# An antibody Fv against a Corynebacterium DUF306 protein

The surface covered by the binder lay across several β-strands of a DUF306 domain-containing protein from Corynebacterium and extended onto a neighbouring loop. The strands presented hydrophobic side chains, histidines and glycines, while the loop carried a methionine, an arginine and a phenylalanine. All structures and binding effects described here were predicted by a model, and none was measured in an experiment.

Target sequence: MMTLMSLRTPLSTAAALILVGAATAHAAEAAPITGTEWRLATAPEAFFVLHEDGTIGGNDGCNVFHGAATLDGDALTVGDLASTMRFCDMEVSLTGILDGTHAVTVEGDTLTLTDAHGTRWSFSAAE

Starting Fv: VH: QVQLVQSGAEVKKPGASVKVSCKASGYTSPIDIIHWVRQAPGQGLEWMGYIDMDFGLTKYNEKFRGKATMTSDTSASTAYMELSSLRSDDTAVYYCAREDSYTGSLPYWGQGTTVTVSS VL: DIVMTQSPSTLSASVGDRVTITCKASQDIYDRVAWYQQKPGKAPKLLISDASTLQSGVPSRFSGSGSGTEFTLTISSLQPDDFATYFCQQTYIEPTTFGQGTKLEIK

A model of the two together, with the target as the first chain:
């Protein structure tokens, strides 16, 4: 008397793994400090590139420049810069901004230099 | 004395590439900018770009971006320009020239390198 | 880009003539102009920088003038060696640009 009925339902859960990460992919990764062309936010014709070999170079909006730079943790120290000496009517001196030691922060495509007086200068990674 | 000596003439077929050299000597400025200038047969001077010899930073005329690649070998004091995917309208004389850092003028020129592209 | 327009495109003249070649910039470039001479099969030779500064070894019959947008190269007494093509160049803003050239011919 009395056989137990076993009901087996196949559980086919295609769990839609909602990979919301695919919709937000890679927006948070910062541009590398070295090898990137960093353009001054207020004057994008002025830019610098820092190389892994301890050299820095770029264009100040008028003159090409290069020299030595040291990145120690988040401290960038720029030494004496050689440059071309053309006369140009410029509002901003990128080589003057770069002179000395700065704290470096990078968020996404934005680099910020902060000097010893707390003055901040914003740069954008070139597209 | 400042001197720029370029590599010899080249004859190439369409689709090939060519690398022109420019050896600089006698230069004493702390910054050395080498320009490349093209002159097609019977035509004027066309600026292609420049390279900072020591740092390697380049600036291209947009017309030549992707066609020309400029590099330098600091230890050999030599600039290079490579032209890729050659076509018959790349036939020209290619000059290197050294910039005067005060004026931006070009007081020193290589002798030119003739590149001929023909089937 | 700054456009440099030379005039005339071709100039015929005799030995002893005074000749003038004009270069016009599409914007104010102050005095940032260079002038070059080129003979067939040769590299260009710098004659003048900064509109009026004569390069070492260039004959004094060559002179340059102008500022702003209009510049001239003058040869005060044409010699046989002066038959060549002449180019102006603006040296003010990247990218540097050349004029299209002026061919100076005999007769």
């Amino acid at each position: 008397m009395m056989t137990l009925m076993s009901l087996r339902t196949p559980l086919s859960t295609a769990a839609a793994l909602i990979l919301v990460g695919a919709a937000t992919a890679h927006a948070a990764e910062a541009a590398p400090i070295t090898g990137t062309e960093w353009r001054l936010a207020t004057a994008p014709e002025a830019f610098f590139v820092l190389h892994e070999d301890g050299t820095i170079g770029g264009n100040d909006g008028c003159n090409v420049f290069h020299g030595a730079a040291t990145l120690d943790g988040d401290a960038l120290t720029v030494g004496d810069l050689a440059s071309t000496m053309r006369f140009c009517d410029m509002e901003v001196s990128l080589t003057g901004i770069l002179d000395g030691t700065h704290a470096v922060t990078v968020e996404g495509d934005t680099l910020t230099l902060t000097d010893a007086h707390g003055t901040r200068w914003s740069f954008s990674a070139a597209e | 004395q400042v001197q720029l000596v370029q590599s010899g003439a080249e004859v190439k077929k369409p689709g090939a590439s060519v690398k022109v050299s420019c050896k600089a000597s006698g230069y004493t400025s702390p910054i050395d900018i080498i320009h490349w200038v093209r002159q097609a047969p019977g035509q004027g001077l066309e600026w292609m770009g420049y390279i900072d010899m020591d740092f390697g930073l380049t600036k291209y005329n947009e017309k030549f971006r992707g066609k020309a690649t400029m590099t330098s070998d600091t230890s050999a004091s030599t600039a290079y320009m490579e032209l890729s995917s050659l076509r018959s309208d790349d036939t020209a004389v290619y000059y290197c020239a050294r910039e005067d850092s005060y004026t931006g003028s070009l007081p020193y020129w290589g002798q030119g390198t003739t590149v001929t592209v023909s089937s | 880009d700054i456009v440099m327009t030379q005039s005339p495109s071709t100039l015929s003249a005799s030995v002893g003539d005074r000749v003038t070649i004009t270069c016009k910039a599409s914007q104010d470039i102050y005095d940032r102009v260079a002038w070059y001479q080129q003979k067939p099969g040769k590299a260009p030779k710098l004659l003048i920088s900064d509109a009026s500064t004569l390069q070492s070894g260039v004959p004094s019959r060559f002179s340059g003038s102008g500022s702003g947008t209009e510049f001239t190269l003058t040869i005060s007494s044409l010699q046989p060696d002066d038959f060549a093509t002449y180019f102006c160049q603006q040296t003010y803003i990247e990218p540097t640009t050349f004029g299209q050239g002026t061919k100076l011919e005999i007769k």

Residues were numbered sequentially along each chain, without an antibody numbering scheme. At the start, heavy-chain CDR-H1 and CDR-H2 covered the strands around target Val64 and His66, and CDR-H3 met the loop, where heavy-chain Glu99 formed a salt bridge with target Arg86. Each mutant was made from the best design so far, called the incumbent, and compared with it.

## CDR-L3 and CDR-H1, around the target loop

The mutation of light-chain Ile93 to Ser left the modelled interaction essentially unchanged. Isoleucine had made no steady contact with the target, and serine only grazed target Phe87. With little apparently lost or gained, the starting design remained the incumbent.

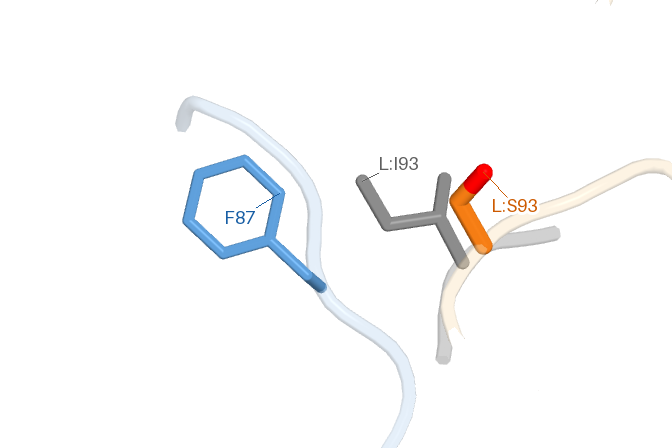
Light-chain Ile93 to Ser near target Phe87, with the old binder laid onto the new pose, the old side chain in gray, the new one in orange and the target in blue. In every panel, a dashed line is a polar contact in that particular model; the text goes by what most predictions agree on, which may be fewer bonds.

Changing light-chain Glu94 to Gln also made no appreciable difference to predicted binding. Glutamate had formed a hydrogen bond with target Asn59, whereas the neutral glutamine lay against target Arg86, and light-chain Tyr30 gained contact with target Phe87. These changes may have offset one another. Glu94 was retained.

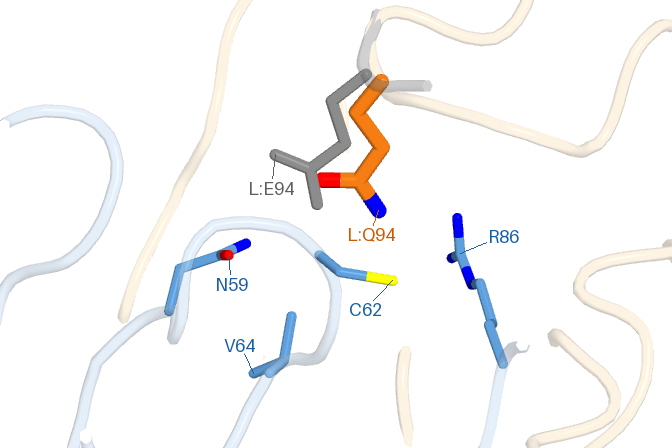
Light-chain Glu94 to Gln, with target Asn59, Cys62, Val64 and Arg86.

The heavy-chain Ile33 to Leu mutant was expected to be a stronger binder and became the incumbent. Both side chains rested against target Val64, so the contacts alone did not explain the gain. Leucine branches one carbon farther from the backbone than isoleucine, which may have given this CDR-H1 residue an easier fit against the valine.

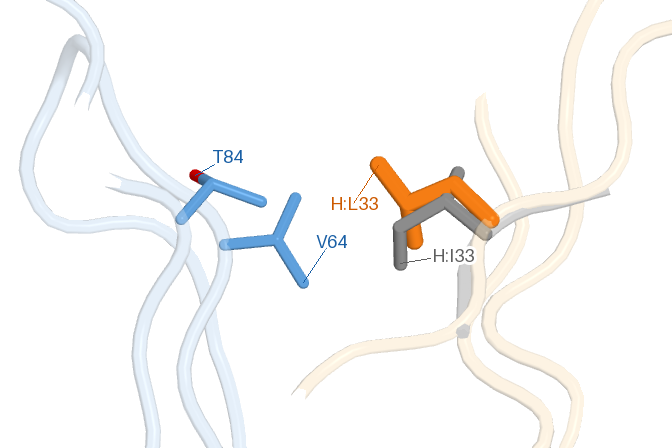
Heavy-chain Ile33 to Leu, with target Val64 and Thr84.

With heavy-chain Leu33 carried forward, light-chain Ile93 to Ser was tried again, and the modelled interaction stayed about as strong. Neither residue held a steady contact with the target, consistent with a position just outside the interface in this design. The mutation was not kept.

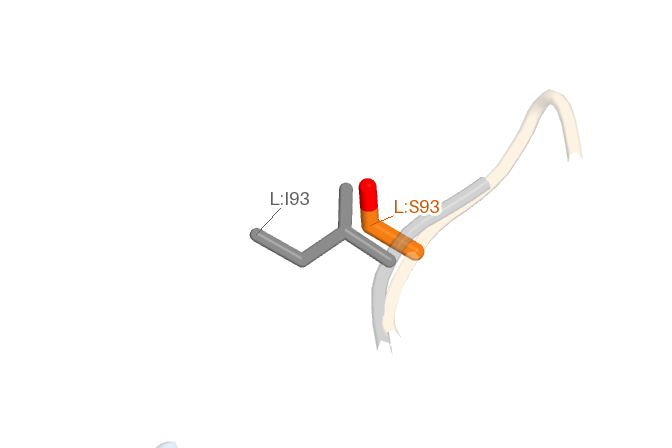
Light-chain Ile93 to Ser, with no target residue close enough to be drawn.

Mutating light-chain Tyr92 to Leu gave a binder of much the same expected strength. Tyrosine had brushed target Phe87, Cys88 and Asp89, while leucine made a backbone hydrogen bond to target Arg86. The aromatic ring seemed to have contributed little here, and the new bond brought no evident net benefit. The incumbent stood.

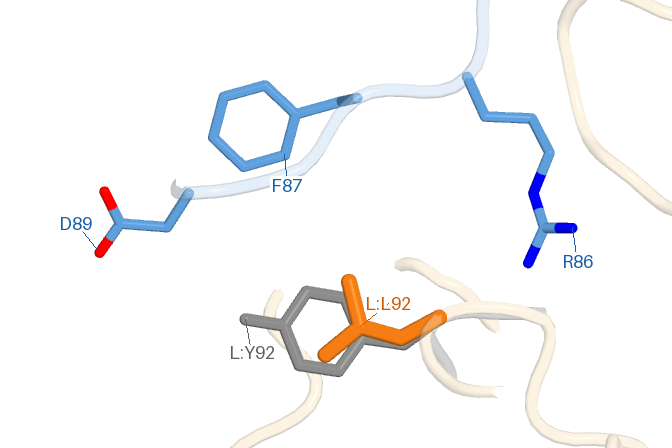
Light-chain Tyr92 to Leu, with target Arg86, Phe87 and Asp89.

## CDR-H2 and CDR-H1, across the target strands

When heavy-chain Leu57 was changed to Phe, the modelled interaction got stronger. Leucine had lain against target Phe47 and Gly58; phenylalanine kept those contacts and also reached target Val64. Because glycine has no side chain, it can leave a flat stretch of strand exposed, and a ring plausibly covered this surface and the neighbouring aromatic residue better than leucine had.

The interface also shifted elsewhere. Heavy-chain Pro30 met target Ala82, heavy-chain Asp54 met target His66, and light-chain Arg32 formed a hydrogen bond to the backbone of target Met85, while heavy-chain Ser101 lost its backbone hydrogen bond to that residue. The predicted gain therefore need not have been wholly local. This mutant, carrying heavy-chain Leu33 and Phe57, became the incumbent.

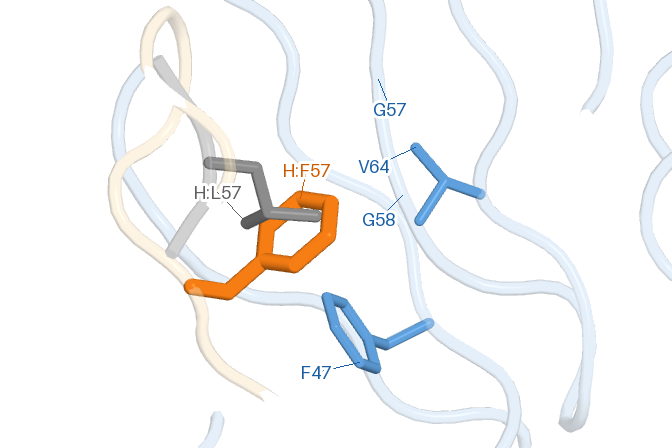
Heavy-chain Leu57 to Phe, with target Phe47, Gly57, Gly58 and Val64.

Heavy-chain Ile31 to Tyr was expected to give a weaker binder and was set aside. Isoleucine had bridged the strands and the loop, touching target Val64, His66, Ala82, Ser83 and Thr84. Tyrosine retained only the contact with His66, and heavy-chain Pro30 came away from target Ala82. The long phenolic side chain probably could not settle into a junction that had accommodated a compact aliphatic one.

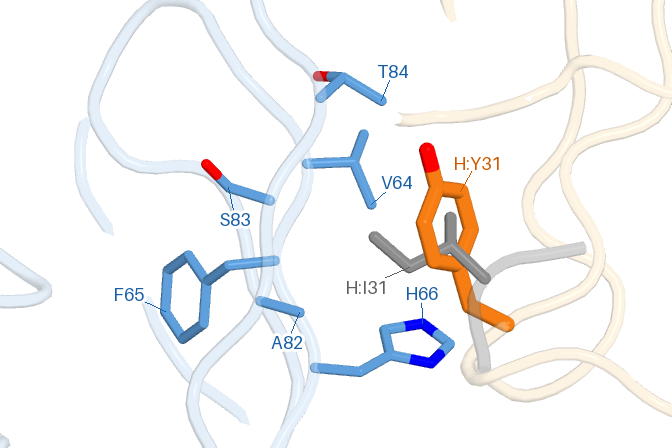
Heavy-chain Ile31 to Tyr, with target Val64, Phe65, His66, Ala82, Ser83 and Thr84.

The modelled interaction got far weaker on mutation of heavy-chain Phe55 to Ile. The ring had spread over target Val49, His51, Thr55, Ile56, Gly57 and His66, of which isoleucine reached only Thr55 and His66. Heavy-chain Pro30 and Ile31 lost their contacts with target Ala82 and Val64, respectively, and light-chain Arg32 lost its hydrogen bond to target Met85.

Heavy-chain Lys59 gained a salt bridge with target Glu37 and a contact with target Phe47, but also approached the like charge of target Arg39. Hydrophobicity alone was apparently not enough to replace a broad, flat ring, and Phe55 was retained.

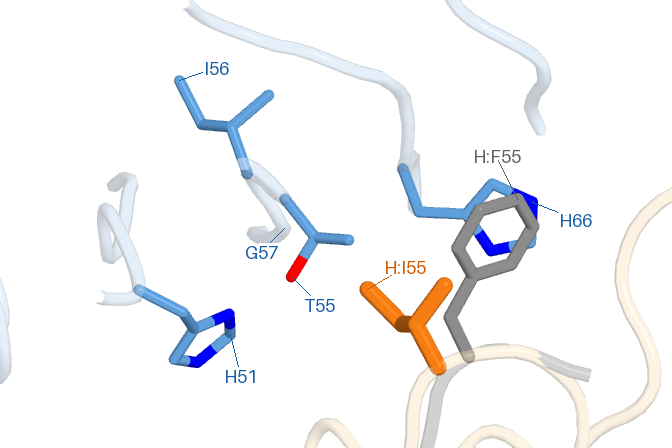
Heavy-chain Phe55 to Ile, with the old binder laid onto the new pose, beside target His51, Thr55, Ile56, Gly57 and His66.

Changing heavy-chain Asp52 to Gln weakened the modelled interaction. Aspartate had made a hydrogen bond with target His66, whereas glutamine only skimmed that histidine and target Val64. Heavy-chain Asp54 lost its contact with the histidine too. The short carboxylate was probably better placed to accept a bond from the imidazole, although length and charge had changed together and their effects could not be separated. Asp52 stayed.

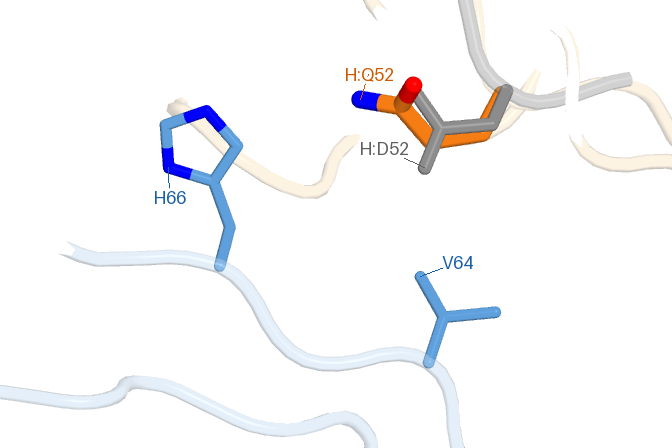
Heavy-chain Asp52 to Gln, with target Val64 and His66.

The heavy-chain Asp54 to Asn mutant was expected to bind about as well as the incumbent and did not replace it. Asparagine leaned on target His66 as aspartate had. Elsewhere, heavy-chain Tyr50 gained a hydrogen bond to target Asn59, and heavy-chain Pro30 lost touch with target Ala82. Since an amide of similar size served equally well, the negative charge at heavy-chain position 54 appeared dispensable.

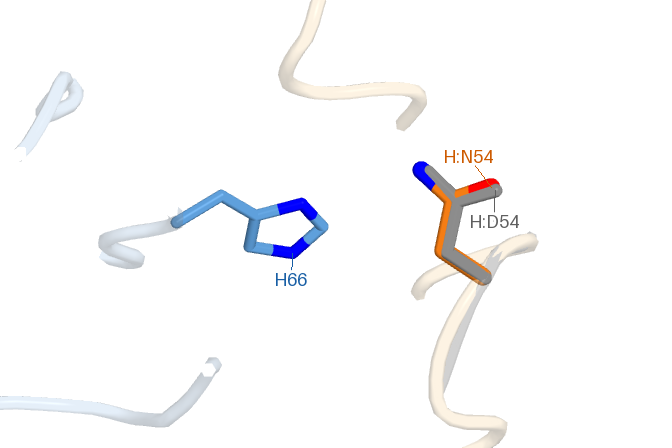
Heavy-chain Asp54 to Asn, with target His66.

A much weaker binder was predicted for heavy-chain Phe57 to Arg, which was discarded. Arginine still touched target Phe47 and formed a salt bridge with target Glu37, but it gave up target Gly58 and Val64 and brought its positive charge near target Arg39. An exposed salt bridge competes with water, and this one probably could not repay both the lost nonpolar contact and the nearby repulsion.

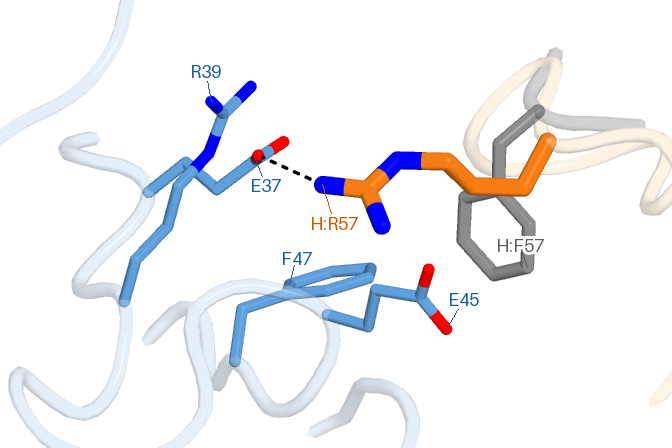
Heavy-chain Phe57 to Arg, with the old binder laid onto the new pose, beside target Glu37, Arg39, Glu45 and Phe47.

Mutation of heavy-chain Phe55 to Val made the modelled interaction far weaker. Of the patch that the ring had covered, only target His66 remained in contact, and heavy-chain Pro30 again parted from target Ala82. Like isoleucine, the β-branched valine seemed to lack the reach and flat face needed to lie across the strands. The incumbent was unchanged.

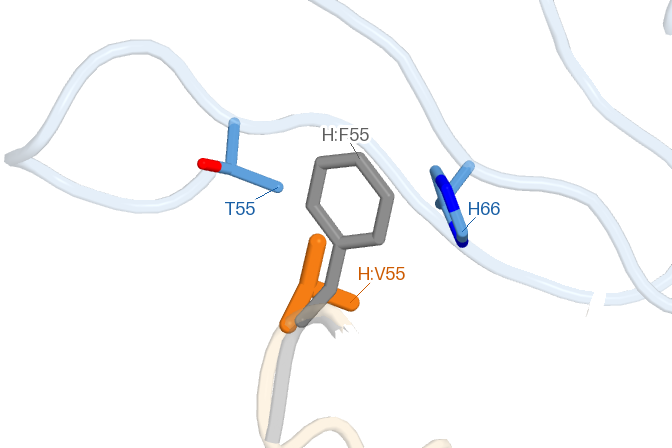
Heavy-chain Phe55 to Val, with the old binder laid onto the new pose, beside target Thr55 and His66.

With heavy-chain Leu33 changed to Pro, the Fv was expected to be a weaker binder. Proline touched target Thr84 in place of Val64, while heavy-chain Ile31 lost that threonine and heavy-chain Pro30 lost target Ala82. Hydrogen bonds appeared between heavy-chain Tyr50 and target Asn59 and between the backbones of heavy-chain Ser101 and target Met85, but evidently did not compensate. Proline's short ring may have failed to reach the valine while also constraining the CDR-H1 backbone. Leu33 was kept.

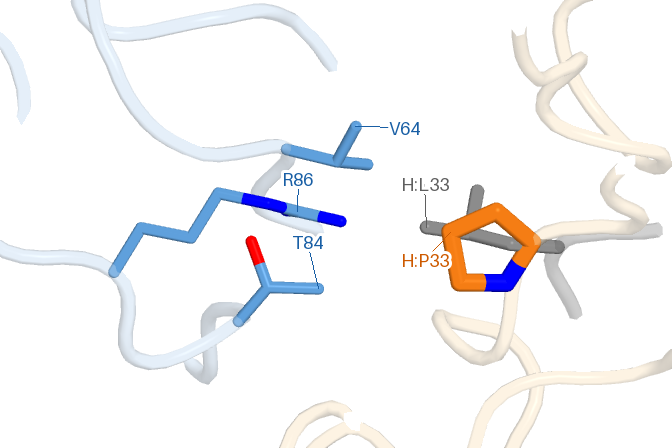
Heavy-chain Leu33 to Pro, with target Val64, Thr84 and Arg86.

Heavy-chain Phe55 to His greatly weakened the modelled interaction and was not carried forward. Histidine formed a hydrogen bond with target His51 and lay against target His51, Gly57 and His66, but no longer met target Val49, Thr55 or Ile56. In CDR-H1, heavy-chain Pro30 lost its backbone hydrogen bond to target His66 and its contact with target Ala82, and heavy-chain Ile31 also left His66. Flatness alone thus seemed insufficient: the smaller, more polar ring was a poor substitute for phenylalanine.

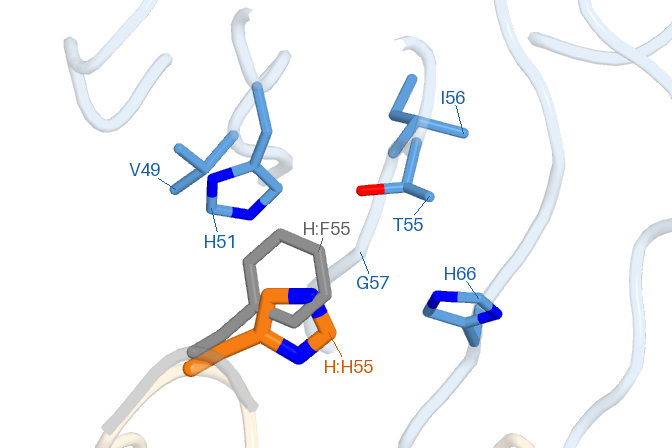
Heavy-chain Phe55 to His, with target Val49, His51, Thr55, Ile56, Gly57 and His66.

## CDR-L3, beside target Phe87

Light-chain Ile93 to Ser, now made alongside heavy-chain Leu33 and Phe57, was expected to give a stronger binder, and the mutant became the incumbent. In this background isoleucine had rested against target Phe87, which serine touched only lightly. Less contact did not obviously explain the gain, although the smaller residue may have eased crowding against the target loop. The same mutation had been neutral when isoleucine made no steady contact, suggesting that its value depended on how the rest of the Fv was seated.

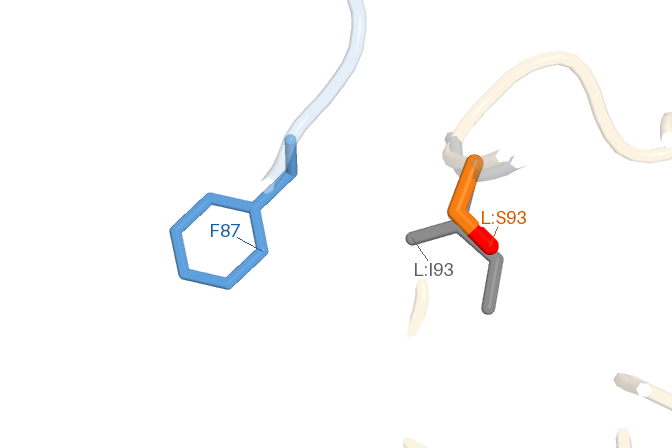
Light-chain Ile93 to Ser, with target Phe87.

## CDR-H2, over the target glycines

The modelled interaction got weaker when heavy-chain Phe57 was mutated to Trp. In this incumbent, phenylalanine covered target Phe47, Val49, Gly57 and Gly58, and tryptophan met the same residues. Neighbouring heavy-chain Phe55, however, lost its contact with target Thr55. The larger indole thus found no new partner and may have nudged the adjacent ring out of position. Phe57 was retained.

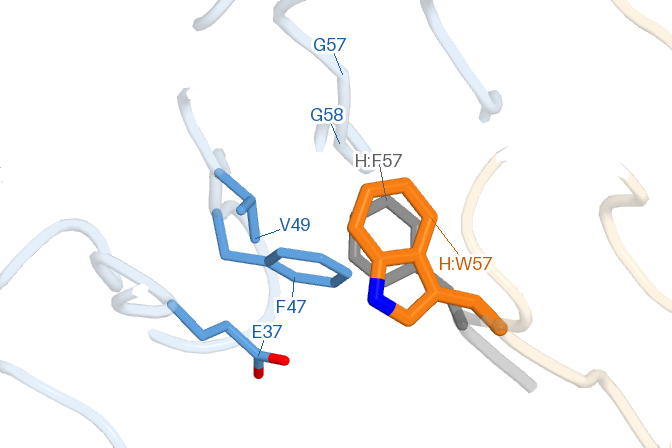
Heavy-chain Phe57 to Trp, with target Glu37, Phe47, Val49, Gly57 and Gly58.

The heavy-chain Phe55 to Thr mutant was expected to be a weaker binder, and the incumbent stood. Threonine kept target Val49 and Gly57 and gained target Phe47, but lost target His51, Thr55, Ile56 and His66. Heavy-chain Ile31 lost its contact with target His66, heavy-chain Asp52 lost its hydrogen bond there, and heavy-chain Phe57 left target Gly57.

Heavy-chain Asp54 meanwhile came against target His51 and formed a hydrogen bond with it. This rearrangement may have softened the predicted loss, which was smaller than for isoleucine, valine or histidine, although those mutants had been compared with an earlier incumbent.

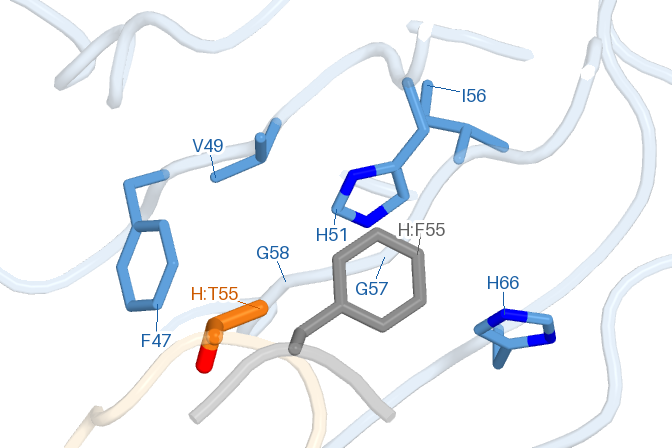
Heavy-chain Phe55 to Thr, with target Phe47, Val49, His51, Ile56, Gly57, Gly58 and His66.

## The interface as a whole

The best design combined heavy-chain Ile33 to Leu, heavy-chain Leu57 to Phe and light-chain Ile93 to Ser. It was expected to be a far stronger binder than the starting Fv, and its interface was predicted with confidence.

Final Fv: VH: QVQLVQSGAEVKKPGASVKVSCKASGYTSPIDLIHWVRQAPGQGLEWMGYIDMDFGFTKYNEKFRGKATMTSDTSASTAYMELSSLRSDDTAVYYCAREDSYTGSLPYWGQGTTVTVSS VL: DIVMTQSPSTLSASVGDRVTITCKASQDIYDRVAWYQQKPGKAPKLLISDASTLQSGVPSRFSGSGSGTEFTLTISSLQPDDFATYFCQQTYSEPTTFGQGTKLEIK

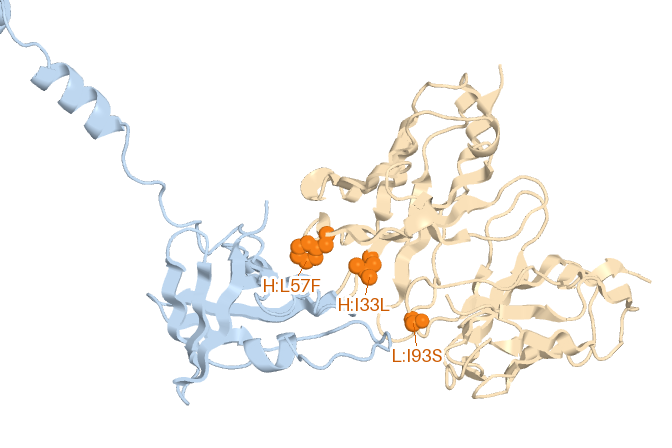
The whole final complex, with the target in pale blue, the binder in pale orange and the side chains that differ from the start as orange spheres.

Above all, the predictions favored phenylalanines at heavy-chain positions 55 and 57, lying over target Gly57 and Gly58 and the side chains around them. They also favored aliphatic residues beside target Val64, with leucine at heavy-chain position 33 and isoleucine at position 31, and an aspartate at heavy-chain position 52 to bond with target His66. Heavy-chain position 54 accepted either aspartate or asparagine.

At the target loop, a small serine was favored at light-chain position 93, but only once both heavy-chain mutations were present. Heavy-chain Glu99 and light-chain Glu94 formed salt bridges with target Arg86 in the final model, though the former was never mutated and the latter had tolerated glutamine in the starting design.

The heavy-chain changes to avoid, by these predictions, were smaller or more polar residues at position 55, arginine or tryptophan at 57, tyrosine at 31, proline at 33 and glutamine at 52. Across the strands, the models favored well-fitted nonpolar contact over a new hydrogen bond or salt bridge gained at its expense.